Biochemist: A tryptophan sits among the strands of this site on a Thalassobacter glyoxalase, and the binder is a nanobody.

The target sequence is: MTFIPGTILWTELMTSDPHAAAAYYNRTAGWTVEEVDMGTGPYHVARIGDTMVAGIMGMPEGMEDVEPYWLSYIGVQDVDATAAEAEAAGATIIQPPFEVQGVGRMTILKDPFGAQIAYMTPSG

The starting nanobody is: QVQLVESGGGLVQAGGSLRLSCAASGRTGITLFMGWFRQAPGKEREFVAVVRLLSQRTDYAHSVKGRFTISRDNAKNTVYLQMNSLKPEDTAVYYCAVYSFDFDGKGYRYWGQGTQVTVSS

Predicted structure:
Amino acid sequence: MTFIPGTILWTELMTSDPHAAAAYYNRTAGWTVEEVDMGTGPYHVARIGDTMVAGIMGMPEGMEDVEPYWLSYIGVQDVDATAAEAEAAGATIIQPPFEVQGVGRMTILKDPFGAQIAYMTPSG
Amino acid sequence: QVQLVESGGGLVQAGGSLRLSCAASGRTGITLFMGWFRQAPGKEREFVAVVRLLSQRTDYAHSVKGRFTISRDNAKNTVYLQMNSLKPEDTAVYYCAVYSFDFDGKGYRYWGQGTQVTVSS
């Protein structure tokens, strides 16, 4: 299975109330949240039918005053080259490219306009 | 297909420690989390600990906070559960779990076969 470079491969909402957020996006976007019967913490996976569309998760403990935000992951062929090009174009590197087994290689940066974004080269 | 192999279970006295390992192998798209669940006889399976791969954050069931630590070796695709200050109520079969999705958007949940942990008083 391959990805289309330049597309958003995944997106996640960080929020102080992920349960309420899941209900809100169910109402406004038709997202159904997979009820993982694990009684687990704040991570929810939103779906339209069989298609997973986004993650919804809580803030870390002690960070309840951080504003909620989305983090999207743009798929690229070579995240190291993309990070270098982004920095040359005015981005600030928040997390230099790093490998996560089971996911791929990714970087997190702030674009020149102040928005946080991630890029990823999937391993699989 | 992801294959999960747990190890490290056994018999231990209350107050003791064990370290569980779960090695993941096989093909995945993007793995969202790896974690540990447990099931005691006659009880429902319950969450223990998770590491979320995209954010690298961890989370724990209230009953184990401060006693158990989940960690991951990214290079080996292996997750560990260090269990300290064990109590008889921690006796259960411990299961490793992985939740991933592939690029067609389908999500998959994989479970290991489980490893028995028995804590004697």

How do they meet?

Structural biologist: All structures and binding effects here are computed, not measured. Numbering is sequential along each chain, with no antibody scheme. That tryptophan, target W10, meets binder L32, L54 and F101, from CDR1, CDR2 and CDR3 respectively.

Biochemist: F101 lies against target W10 and M52. How does the F101V variant bind compared with the start?

Structural biologist: It is predicted to bind more tightly and becomes the current lead. Valine keeps both partners, while binder F33 gains target Y43 and binder Y99 loses a hydrogen bond to target R47. A smaller hydrophobic group may fit more comfortably.

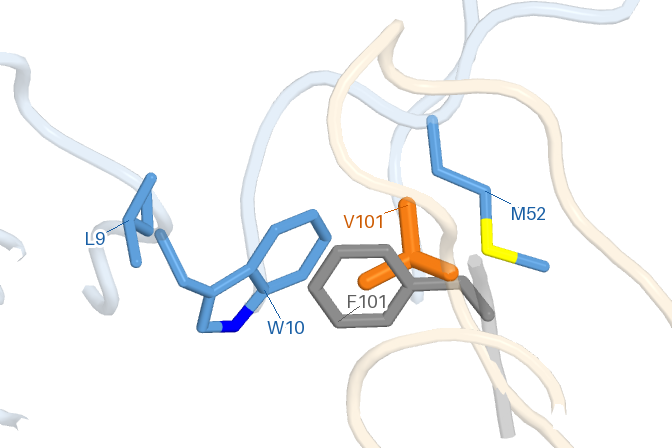
F101V is shown near target L9, W10 and M52, with the old side chain gray, the new one orange and target residues blue. Dashes in these pictures mark polar contacts in a single prediction; a bond that most other predictions lack is treated as absent in the text.

Biochemist: Binder L54 nestles among target W10, E12, Y73, V103 and M106. True or false: L54F would favor binding.

Structural biologist: False; it is predicted to disfavor binding strongly, so leucine stays. No reliable arrangement of the complex emerges, which leaves crowding by the ring as only a guess.

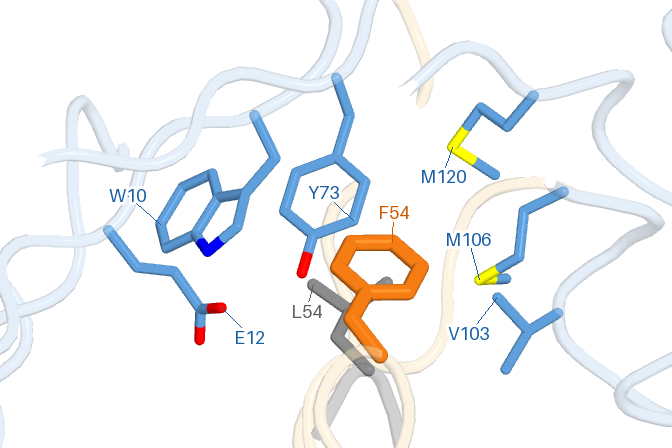
L54F is shown with target W10, E12, Y73, V103 and M106.

Biochemist: In CDR1, R27 hydrogen-bonds to target S123 and touches G124. In CDR3, R109 forms a salt bridge with target E34, near the like-charged R47. Would R27L with R109L leave binding unaffected?

Structural biologist: No, predicted binding drops, and neither is kept. L27 only grazes target G102, and L109 has no steady partner. Losing polar contacts probably costs something, but the mutations' effects cannot be separated.

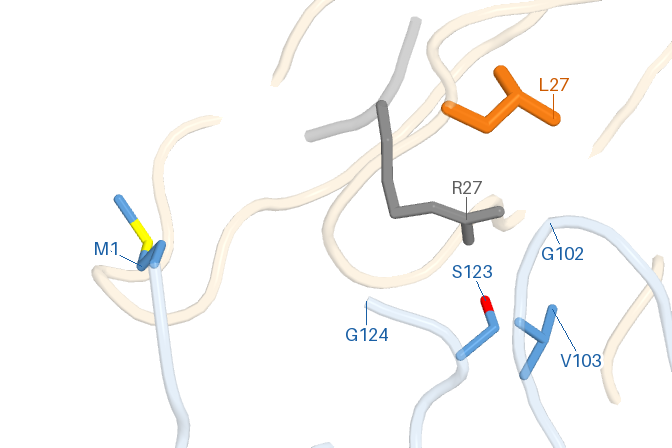
R27L is shown with target G102, S123 and G124.

Biochemist: F33 in CDR1 rests against target M38 and Y43. Does F33L hurt binding?

Structural biologist: No, predicted binding is essentially unchanged, and the current lead keeps F33. Leucine retains target Y43 and exchanges M38 for V36, apparently an even trade.

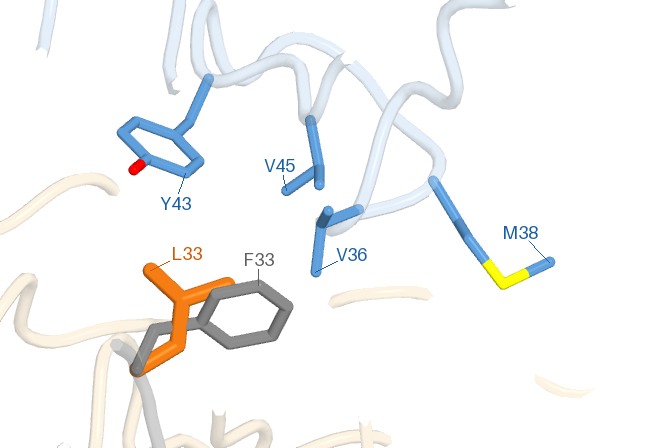
F33L is shown with target V36, M38 and Y43.

Biochemist: G105 in CDR3 makes a backbone-to-backbone hydrogen bond with target M52. Is G105R harmful or helpful?

Structural biologist: Helpful, by prediction, and it joins the current lead. Arginine keeps that bond, adds hydrogen bonds to the backbone of target I8, M52 and V53, and touches W10 and T51. Its long reach and multiple donors seem to outweigh binder Y99 and R109 losing their bonds to target E34.

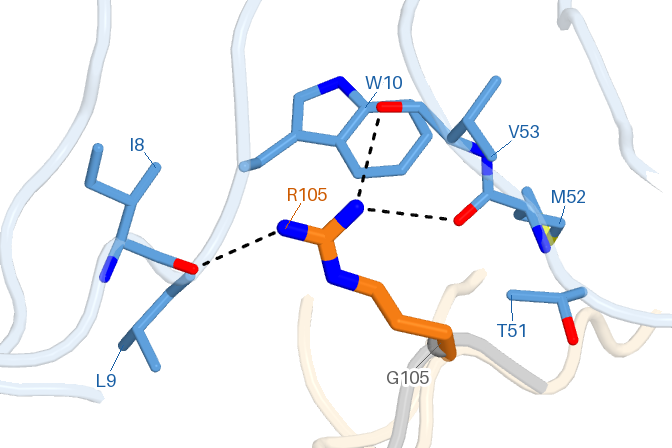
G105R is shown with target I8, W10, T51, M52 and V53.

Biochemist: I30 in CDR1 contacts target L9, V103 and M120, while binder L54 still sits by target W10 and Y73. True or false: I30V with L54F would favor binding.

Structural biologist: False; predicted binding is far weaker, with no trustworthy placement, and both are dropped. L54F already does this alone, so the step says little about valine.

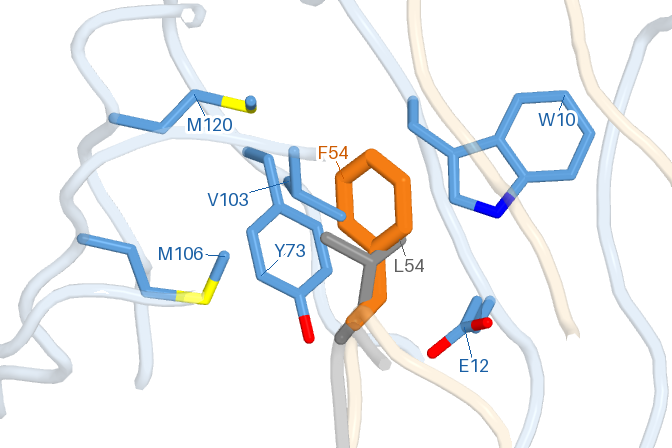
L54F is shown amid target W10, Y73, V103 and M120.

Biochemist: The next step pairs L54F, in that same pocket, with R105K, replacing the arginine bonded to target I8, M52 and V53. Would binding be unaffected?

Structural biologist: No, it is expected to drop, so the current lead stands. F54 gains target M120 but loses E12. K105 touches target L9 and T51 and keeps the backbone pairing with M52, but lacks arginine's side-chain hydrogen bonds. Either mutation could contribute, and the contacts don't explain why the pair suffers less than L54F alone.

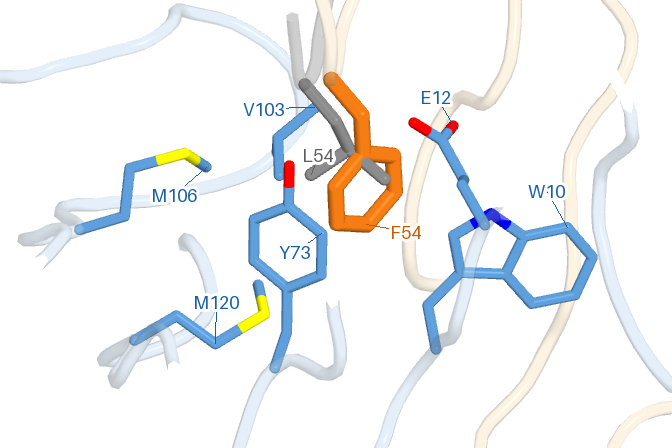
L54F is shown beside target W10, E12, Y73, M106 and M120.

Biochemist: Y99 in CDR3 touches target V45 and M52 and, in the current lead, hydrogen-bonds to R47. Does Y99E hurt?

Structural biologist: No, computed binding is about the same, and tyrosine stays. Glutamate forms a salt bridge with target R47 and keeps M52 but loses V45. The charge pair may just offset the lost packing.

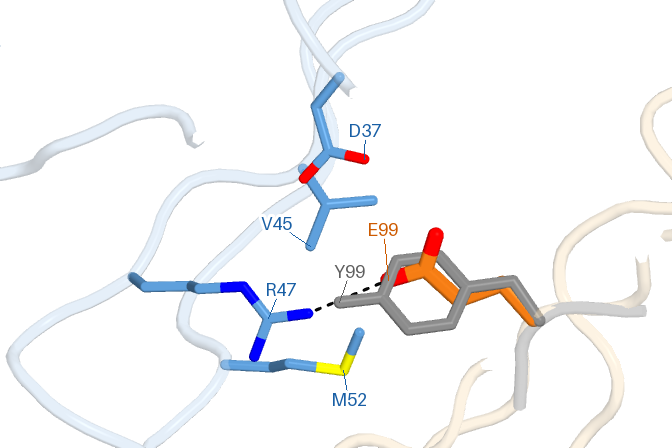
Y99E is shown with target V45, R47 and M52.

Biochemist: R57 in CDR2 touches target M57 and P60 and hydrogen-bonds to the G58 backbone. Binder R109 now forms a salt bridge with target D37. Is R57S with R109D harmful or helpful?

Structural biologist: Helpful in the predictions, and both enter the current lead. S57 keeps only target P60, and D109 has no lasting contact. Binder L54 gains a backbone hydrogen bond to target Y73, and binder S55 meets target M57. Perhaps CDR2 settles closer, but neither mutation can take the credit alone.

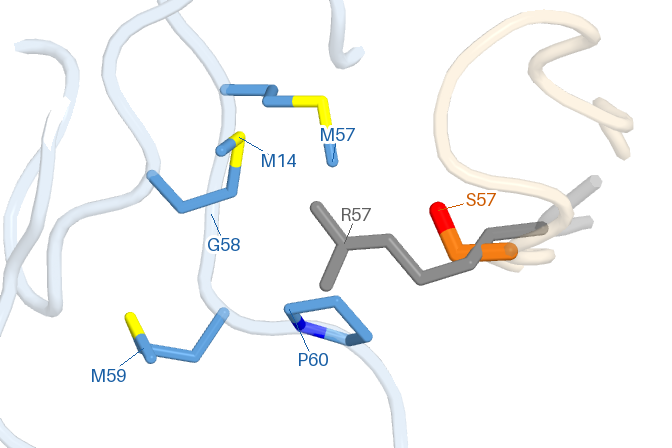
R57S is shown with target M57, G58 and P60.

Biochemist: Binder L54 now has that bond plus contacts with target W10, E12 and V103, and binder R105 still grips the target backbone. How does a variant with L54Y and R105K compare?

Structural biologist: It is predicted to bind much more weakly and is set aside. Y54 reaches target M106 and M120 but loses W10, E12 and the Y73 bond. K105 bonds to the backbone of target L9 in place of arginine's side-chain network, and binder T31 loses its hydrogen bonds to target G102. Together they may shift the binder out of position.

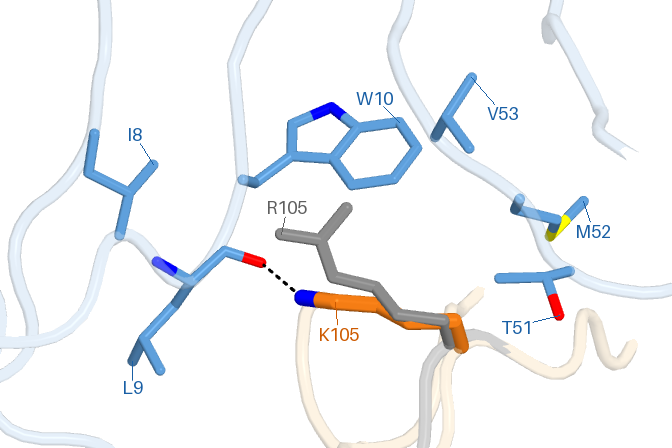
R105K is shown with target I8, L9, T51, M52 and V53.

Biochemist: S55 in CDR2 touches target M57. True or false: S55W would favor binding.

Structural biologist: False; modelled binding weakens, so serine stays. Tryptophan hydrogen-bonds to target E12 and contacts M14, M57, Y69 and L71, yet binder F47, V50 and R52 all lose contacts with target P42. Its bulk may gain one patch by disturbing another.

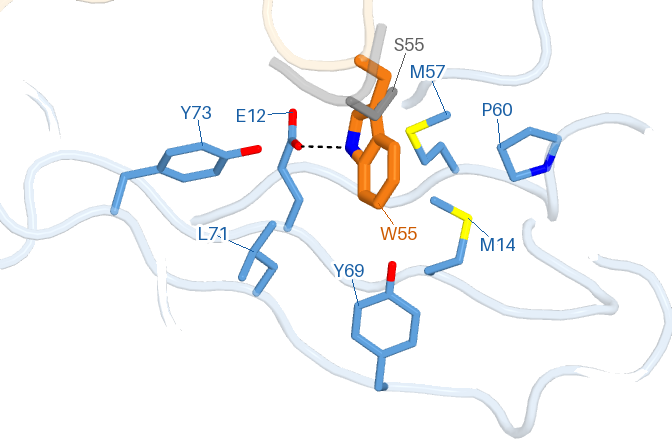
S55W is shown with target E12, M14, M57, Y69 and L71.

Biochemist: L53 in CDR2 leans on target V100 and V103, and G107 in CDR3 just brushes target M52. Would L53N with G107N leave binding unaffected?

Structural biologist: No, predicted binding falls sharply, and neither is kept. N53 retains both valines and hydrogen-bonds to the backbone of target Q101. N107 bonds to target R47 and touches M52, while binder V50 and R52 lose their contacts with target P42. Burying a polar amide against valines may be costly, though G107N could share the blame.

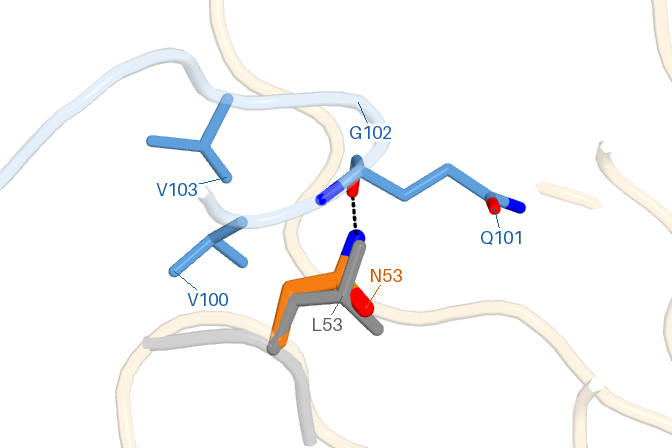
L53N is shown with target V100, Q101 and V103.

Biochemist: F103 in CDR3 spans target M1, T2, F3, L9, P122 and G124. Does F103L hurt?

Structural biologist: Yes, it hurts predicted binding, so phenylalanine stays. Leucine reaches only target M1, T2 and F3, suggesting that the broader ring helps bridge both ends of the target chain.

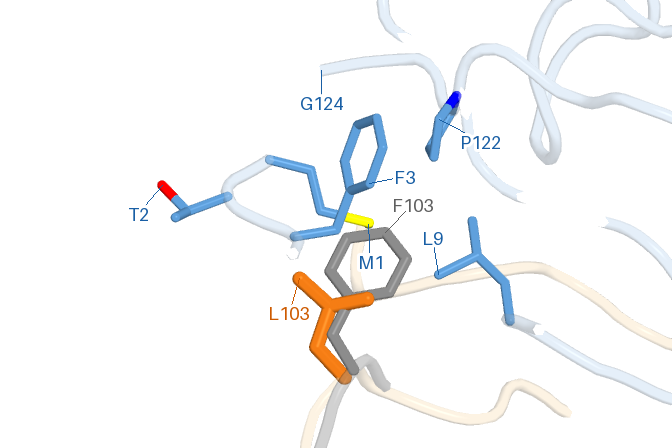
F103L is shown with target M1, T2, F3, L9, P122 and G124.

Biochemist: Take F103W at that same spot, with I30N replacing the isoleucine against target L9, V103 and M120. Harmful or helpful?

Structural biologist: Very harmful, as computed, and the current lead is unchanged. The complex is too uncertain to read contacts from. An oversized ring or a polar group in a hydrophobic patch could be responsible.

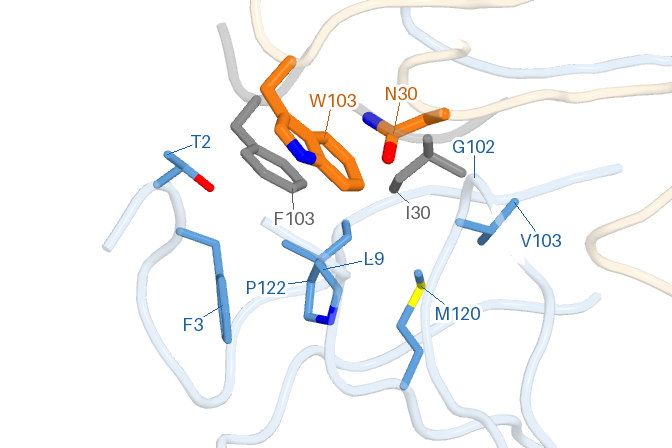
F103W and I30N are shown with target F3, L9, V103, M120 and P122.

Biochemist: Binder R27 now touches only target G124. How does the R27T variant bind?

Structural biologist: About as the current lead does, by prediction, and arginine stays. Threonine merely skims target G102, so this position probably contributes little.

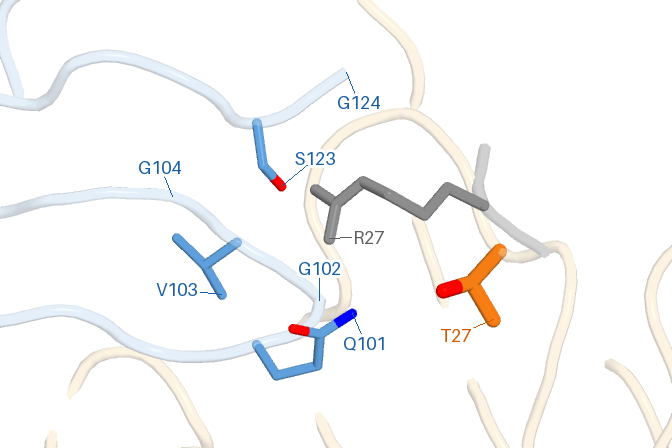
R27T is shown with target G102, S123 and G124.

Biochemist: Which design comes out best overall?

Structural biologist: The one carrying R57S, F101V, G105R and R109D. It is predicted to bind far better than the start, with moderate confidence in its interface.

Its sequence is: QVQLVESGGGLVQAGGSLRLSCAASGRTGITLFMGWFRQAPGKEREFVAVVRLLSQSTDYAHSVKGRFTISRDNAKNTVYLQMNSLKPEDTAVYYCAVYSVDFDRKGYDYWGQGTQVTVSS

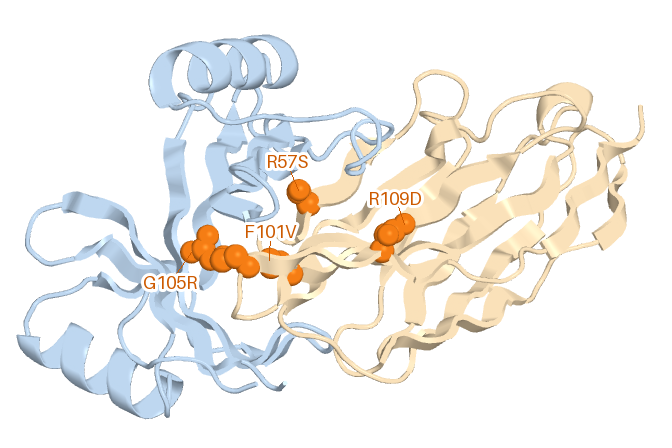
The final complex is shown with the target pale blue, the binder pale orange and side chains that differ from the start as orange spheres.

Biochemist: So what does this target want from a binder?

Structural biologist: The predictions favor compact hydrophobic side chains around target W10, namely binder L54 and V101. They favor arginine at binder position 105 to bond with the target backbone, and phenylalanine at 103 to span the target's chain ends. Hydrophobic binder I30 and L53 seem suited to the patch around target V103, and S57 with D109 is favored, though that evidence comes only from paired mutations. Binder positions 27, 33 and 99 tolerate the single substitutions tried.

The predictions disfavor aromatic rings at binder position 54, tryptophan at 55 and leucine at 103, along with the pairs containing lysine at 105 or asparagine at 30 or 53. Extra contacts appear not to help when they unsettle existing ones, such as those with target P42.